Student: What is the target, and how does the starting design sit on it?

Tutor: The target is a bacterial NIF system FeS cluster assembly NifU C-terminal domain-containing protein, and the design is an 82-residue minibinder. Structures and outcomes here are computed, not measured, with each effect resting on a predicted rating of the interface.

Student: So I have two chains.

Target: MEPYDLLEACKKAISEYVEPSLQMDGGRIEVAGLDGKILQVRLLGTCGSCPSAVRAVLFGIEEELRKHLPEIDFVEAIP

Starting binder: SRREEARRLLREVSELAARSPYPEEYAEDVALLAELLDRIRSEEDLERYIAFLRSARRAAEAAIQGHPMFFSAEQLRPRLQQ

The two are predicted to dock like this:
């Protein structure tokens, strides 16, 4: 058993530092899983409606997450 | 080789992106991915690049299926300076 669970840390960081900003714009985010160093999320609401919105949101999520969890390489949106 | 695998994946991602409903929105990202591959110096960065391409392939496949998913090569650029 690992004393540090990266997926749980990601869920906490998303909830604390990312989700409030998304919710203000009408978006929602679900953590779907972890593939190595890639955090997989589902973007719901207005932030998942077109490639330009998804692109901007993913970049912002990665920058915020990197401040807290530098071992995460990328955030991937999945359906 | 891993670099050959990266080129193969890039070609696959490029072809999928061109078939997606958003080919013009992806064109800049595909071009940037090609540029970034030429600038990779370390095996660690090459593995990050390959992992990103697998993620991009999933996004392009989803876009073809009608989901508004995509990748952004700008996600990768800051990770390759390490």
């Amino acid at each position: 058993m690992e004393p540090y669970d990266l997926l749980e840390a990601c869920k906490k960081a998303i909830s604390e530092y990312v989700e409030p900003s998304l919710q203000m714009d009408g978006g929602r985010i679900e953590v779907a899983g972890l593939d190595g160093k890639i955090l997989q999320v589902r973007l719901l609401g207005t932030c998942g409606s077109c490639p330009s919105a998804v692109r901007a949101v993913l970049f912002g999520i990665e920058e915020e997450l990197r401040k807290h969890l530098p071992e995460i390489d990328f955030v991937e949106a999945i359906p | 080789s891993r670099r050959e695998e990266a080129r193969r994946l890039l070609r696959e991602v490029s072809e999928l992106a061109a078939r997606s409903p958003y080919p013009e929105e992806y064109a800049e990202d595909v071009a940037l991915l090609a540029e970034l591959l030429d600038r990779i110096r370390s095996e660690e960065d090459l593995e990050r690049y390959i992992a990103f391409l697998r993620s991009a392939r999933r996004a392009a496949e989803a876009a073809i299926q009608g989901h508004p998913m995509f990748f952004s090569a700008e996600q990768l650029r800051p990770r390759l300076q390490q």

Tutor: The binder's third helix lies along target strand residues Asp73, Phe74 and Glu76. The following loop reaches target Cys50, Val54 and Arg55, and the fourth helix meets target Glu62 and Phe74.

Student: What about mutating the binder with Phe70His and Gln75Arg? Loop residue Phe70 touches target Val54 and Arg55, while Gln75, in helix four, hydrogen-bonds to target Glu62 and the Val75 backbone.

Tutor: The pair is predicted to be advantageous and becomes the reference. His70 adds target Pro51. Arg75 keeps the backbone bond, forms a salt bridge with Glu62 and lies against target Leu58 and Phe59. Its long, charged side chain plausibly suits this partly greasy, partly acidic patch, though either mutation could be responsible.

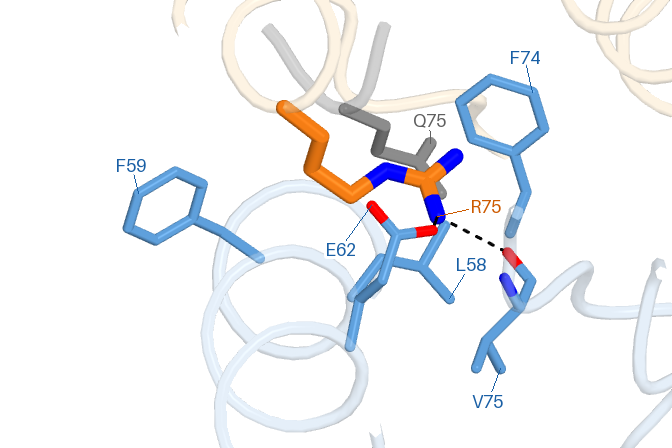
Gln75Arg near target Leu58, Phe59 and Glu62, with the old side chain gray, the new orange and target residues blue. Throughout, dashed lines are the polar contacts of just the one model drawn; only those that persist from model to model count as bonds in the text.

Student: And Pro68Leu with Arg75Lys? Loop residue Pro68 rests on target Ser49, Cys50 and Pro51.

Tutor: This mutant is a poorer predicted binder. Leu68 touches more of the target, and Lys75 keeps the salt bridge but leaves Leu58 and Phe59. That loss, or a loop loosened without proline, may be the cost.

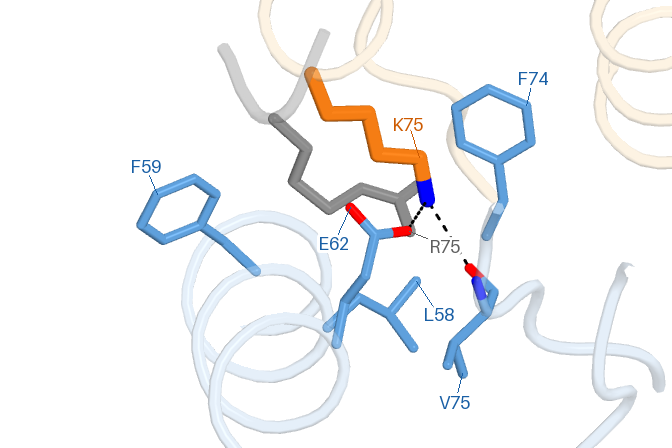
Arg75Lys near target Leu58, Phe59 and Glu62.

Student: Ala62Gln with Pro78Arg? Ala62, in helix three, touches target Pro79; Pro78, in helix four, has no lasting contact.

Tutor: They are predicted to be advantageous, and both join the reference. Gln62 still meets Pro79, while Arg78 reaches target Phe59 and pairs with Glu63. Removing a helical proline may also help, but neither mutation appears alone.

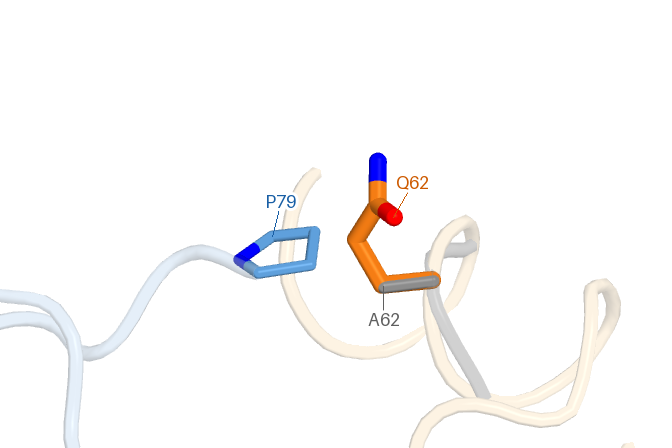
Ala62Gln beside target Pro79.

Student: Phe52Arg with Met69Val? Phe52, in helix three, contacts target Phe74, and the loop's Met69 contacts target Ala77 and Ile78.

Tutor: The prediction is that they are damaging. Arg52 still reaches Phe74, but Val69 only grazes the target, perhaps because it is too short.

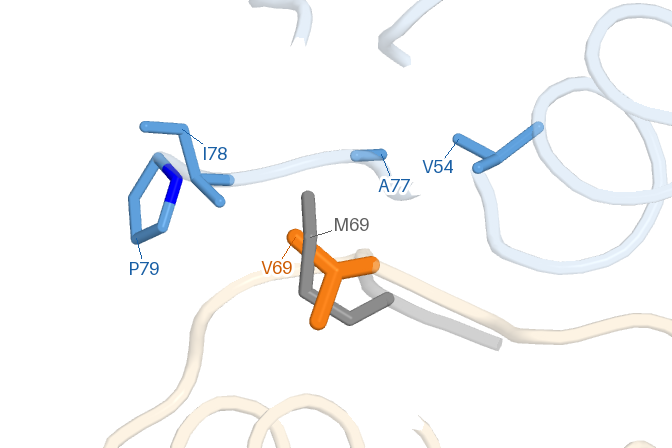
Met69Val near target Ala77, Ile78 and Pro79.

Student: Arg75Lys with Arg79Met? In helix four, Arg79 pairs with target Asp73, bonds to the Pro70 backbone and touches Arg66 and Phe74.

Tutor: That gives a much poorer predicted binder. Met79 touches Asp73 and Phe74 but cannot make those polar links, and here Lys75 loses the Glu62 salt bridge. Helix four probably loses its anchoring.

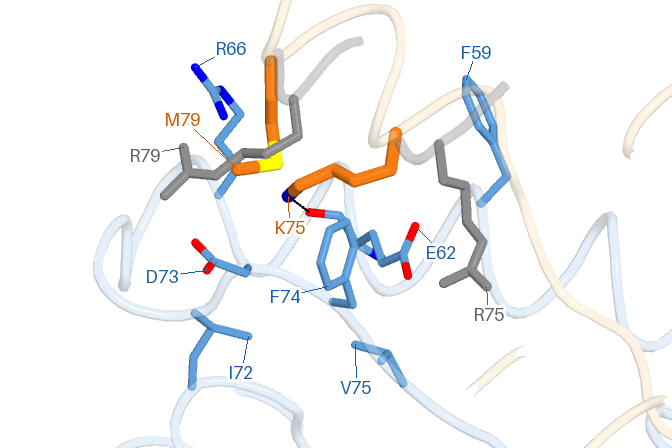
Arg75Lys and Arg79Met near target Glu62, Arg66, Asp73 and Phe74.

Student: Arg48Gln with Arg58Leu? Both sit in helix three, Arg48 pairing with target Asp73 and Arg58 with target Asp35 and Glu76.

Tutor: These are predicted to be severely damaging. The mutant has no reliable placement, so its contacts are unknown. Removing positive charges that face acidic residues is a likely cause.

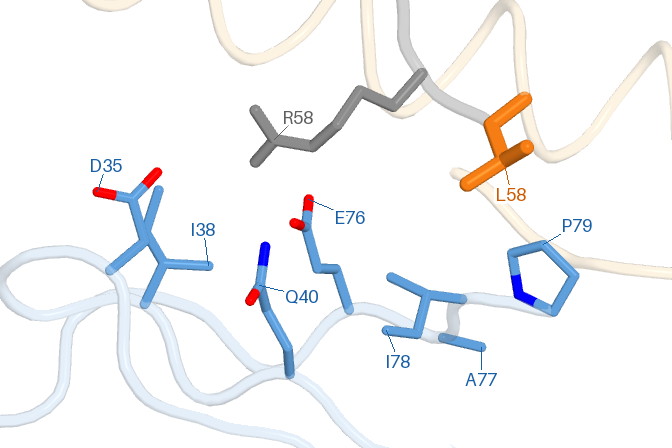
Arg58Leu near target Asp35 and Glu76.

Student: Glu25Gln with Arg75Val? Glu25, in helix two, just brushes target Pro51 and Ser52.

Tutor: Predicted binding is poorer. Gln25 stays peripheral. Val75 touches target Phe59, Glu62 and Phe74 but offers no salt bridge, and binder Arg79 switches from Asp73 to Glu62, apparently an inadequate substitute.

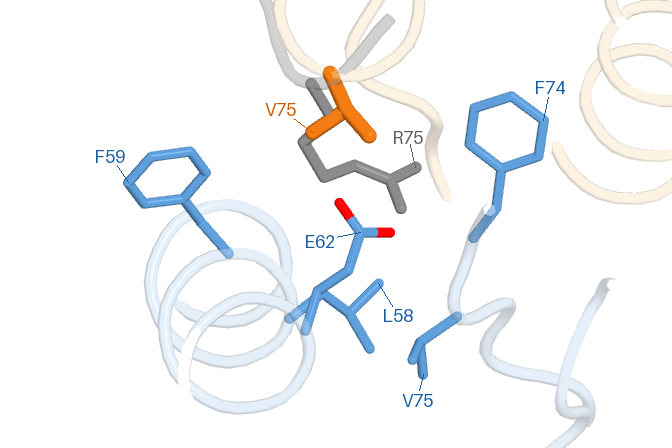
Arg75Val near target Phe59, Glu62 and Phe74.

Student: Ser55Asp with Arg58Lys? Ser55, in helix three, hydrogen-bonds to target Glu76, which Arg58 also engages.

Tutor: Heavy damage is predicted, and the binding mode is uncertain. Asp55 might repel Glu76, and lysine may span two target acids less well than arginine.

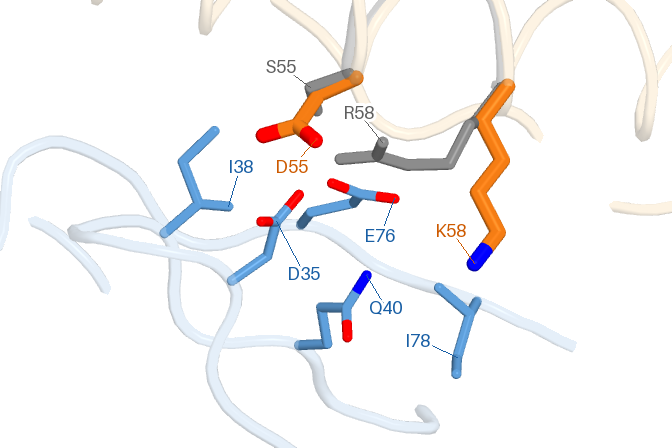
Ser55Asp and Arg58Lys near target Asp35 and Glu76, with the mutant overlaid on the reference pose.

Student: Gln62Glu with Leu76Arg? Gln62 touches target Pro79, and Leu76, in helix four, touches target Phe74.

Tutor: This is a far poorer predicted binder, with no trustworthy pose. I suspect that charge suits these nonpolar neighbors badly.

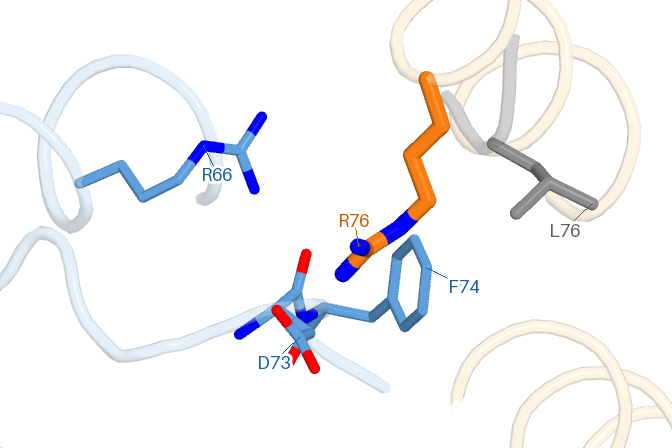
Leu76Arg near target Arg66, Asp73 and Phe74, with the mutant overlaid on the reference pose.

Student: What if Arg58Ile and Leu76Lys replace the partners of target Asp35, Glu76 and Phe74?

Tutor: The combination is predicted to be very damaging, and its placement is unresolved. It would put a greasy group by acids and a charge by an aromatic ring, and either mismatch could suffice.

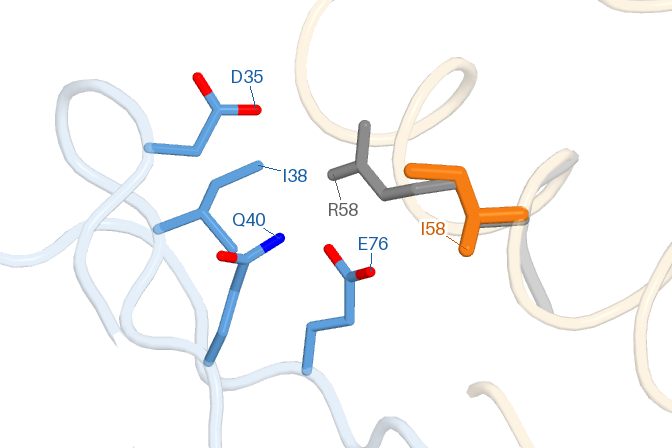
Arg58Ile near target Asp35 and Glu76, with the mutant overlaid on the reference pose.

Student: Leu32Glu alone? Leu32, in helix two, makes no consistent target contact.

Tutor: It is predicted to be advantageous and enters the reference. Glu32 has no consistent contact either, so the contacts don't explain the gain.

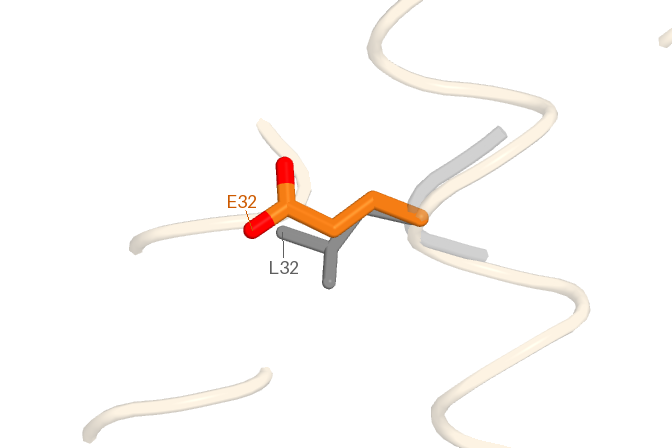
Leu32Glu, with no target residue close enough to draw.

Student: Ala59Ser? Ala59 is in helix three, without a regular target partner.

Tutor: It is predicted to be tolerated, with essentially no change, so the reference stands. Ser59 likewise finds no partner.

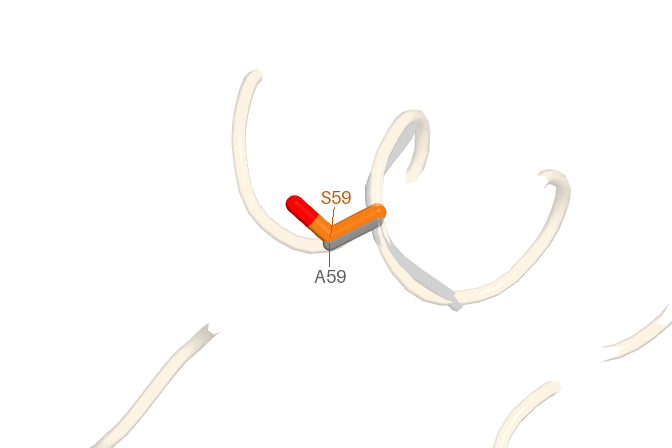
Ala59Ser, with no target residue near enough to show.

Student: And Ala59Ser together with Arg41Lys, at a loop position also off the interface?

Tutor: Again the prediction is neutral, and neither is kept. Neither new residue engages the target. Binder His70 gains contacts while Met69 loses some, perhaps canceling out.

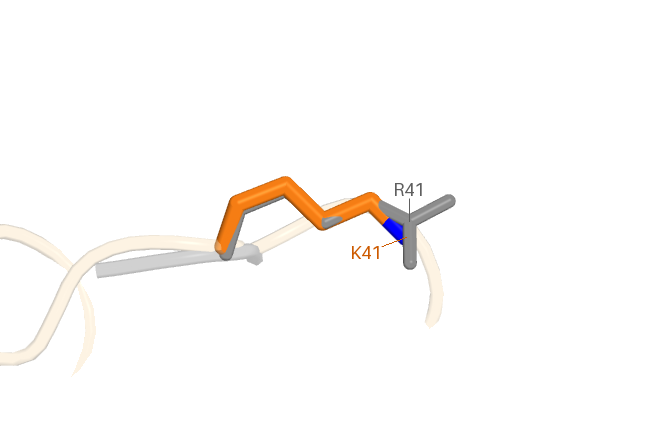
Arg41Lys, with no target residue in drawing range.

Student: Phe52Ala with Arg75Leu? Phe52 meets target Phe74, and Arg75 holds target Leu58, Phe59 and Glu62.

Tutor: Predicted binding is far poorer. Ala52 still touches Phe74, with much less side chain to offer. Leu75 lies toward target Arg66 and Asp73, without the Glu62 salt bridge. Both losses may matter.

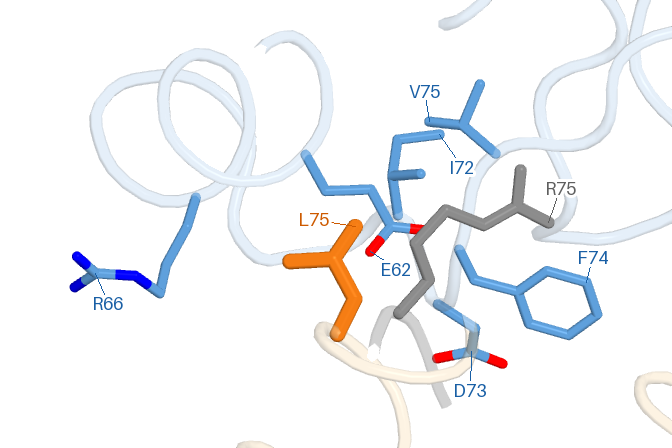
Arg75Leu near target Glu62, Arg66 and Asp73, with the old binder overlaid on the new pose.

Student: His70Gln? His70 now leans on target Arg55 and hydrogen-bonds to it.

Tutor: This is predicted to be tolerated, about level, and His70 stays. Gln70 instead touches target Leu58 and bonds to the Ala77 backbone, seemingly an even trade.

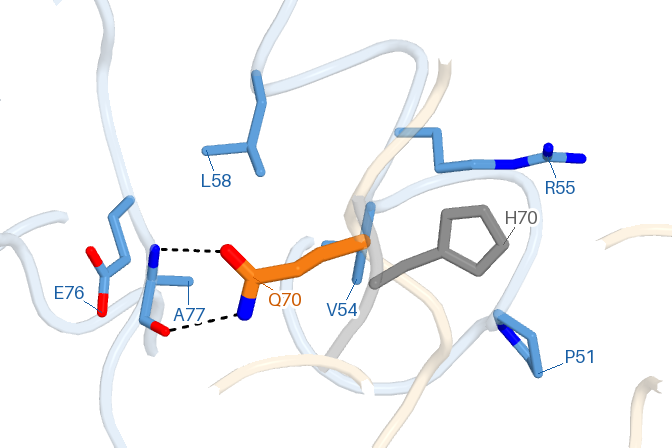
His70Gln near target Arg55, Leu58 and Ala77.

Student: Asp29Phe with Leu76Phe? Asp29, in helix two, has no stable contact in the reference, and Leu76 meets target Phe74.

Tutor: The result is a much poorer predicted binder. Phe29 reaches target Pro51 and Phe76 keeps Phe74, but the binder shifts and His70 loses its bond to Arg55. The added bulk may displace it.

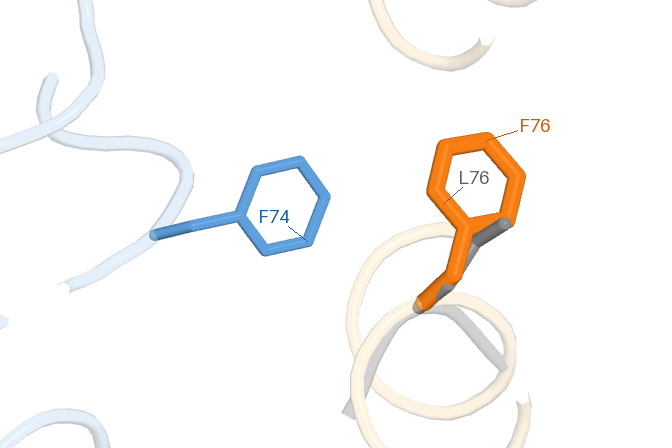
Leu76Phe beside target Phe74.

Student: Glu61Arg? Glu61, in helix three, has no persistent target contact.

Tutor: It is predicted to be damaging. Arg61 has none either, so the interface offers no explanation.

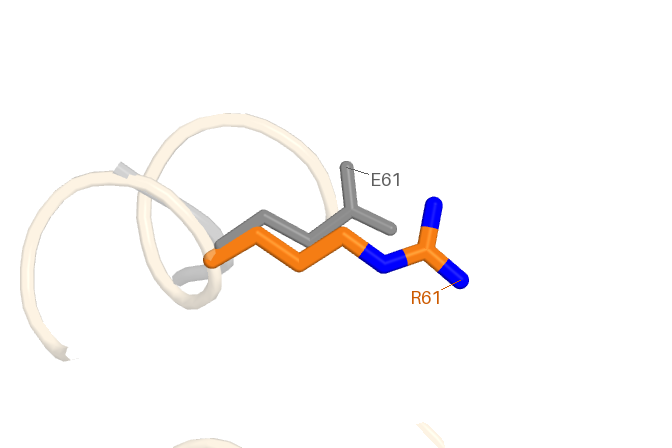
Glu61Arg, with no target residue close enough to include.

Student: Arg48His with Arg75Phe, replacing the partners of target Asp73 and Glu62?

Tutor: Here the predicted damage is large. His48 hardly reaches Asp73, Phe75 touches Glu62 without pairing, and binder Leu76 leaves Phe74. The missing salt bridges are the likeliest reason.

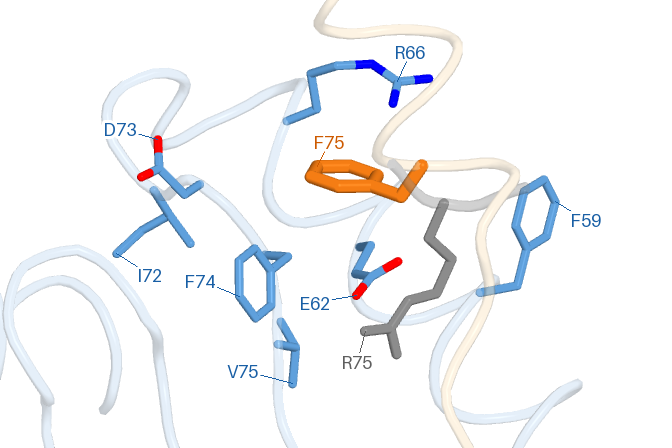
Arg75Phe near target Phe59, Glu62 and Phe74.

Student: Which design is best overall?

Tutor: The one carrying Leu32Glu, Ala62Gln, Phe70His, Gln75Arg and Pro78Arg. It is a far better predicted binder than the start, with a confidently modelled interface.

Final binder: SRREEARRLLREVSELAARSPYPEEYAEDVAELAELLDRIRSEEDLERYIAFLRSARRAAEQAIQGHPMHFSAERLRRRLQQ

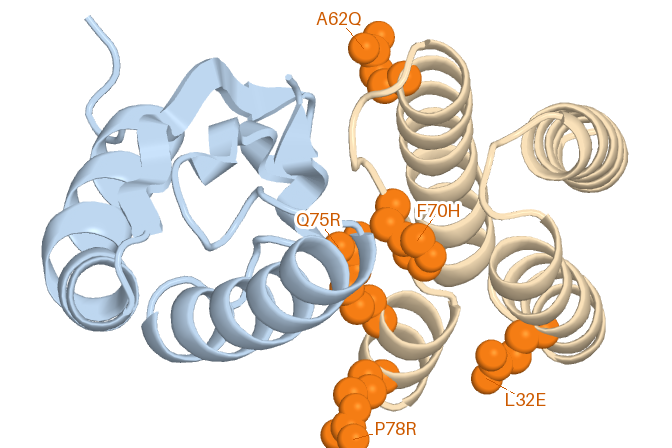
The final complex, with the target pale blue, the binder pale orange and side chains that differ from the start as orange spheres.

Student: So what does this target want?

Tutor: The predictions favor arginines facing its acids: binder Arg48 and Arg79 at target Asp73, Arg58 at Asp35 and Glu76, and Arg75 at Glu62, where it also covers Leu58 and Phe59. Arg78 adds contact with target Phe59, though its Glu63 pairing is absent from the final model.

They also favor nonpolar Phe52 and Leu76 against target Phe74, a small neutral hydrogen-bonder at binder position 55, and Pro68 and Met69 in the loop, where position 70 accepts histidine or glutamine.

They disfavor replacing the arginines at 48, 58, 75 and 79, even with lysine at 58 or 75, as well as an acid at 55 and charge or extra bulk at 76. Most of this comes from paired mutations, so individual contributions remain inferences. Away from the interface, they favor glutamate at binder positions 32 and 61, for reasons the contacts don't reveal.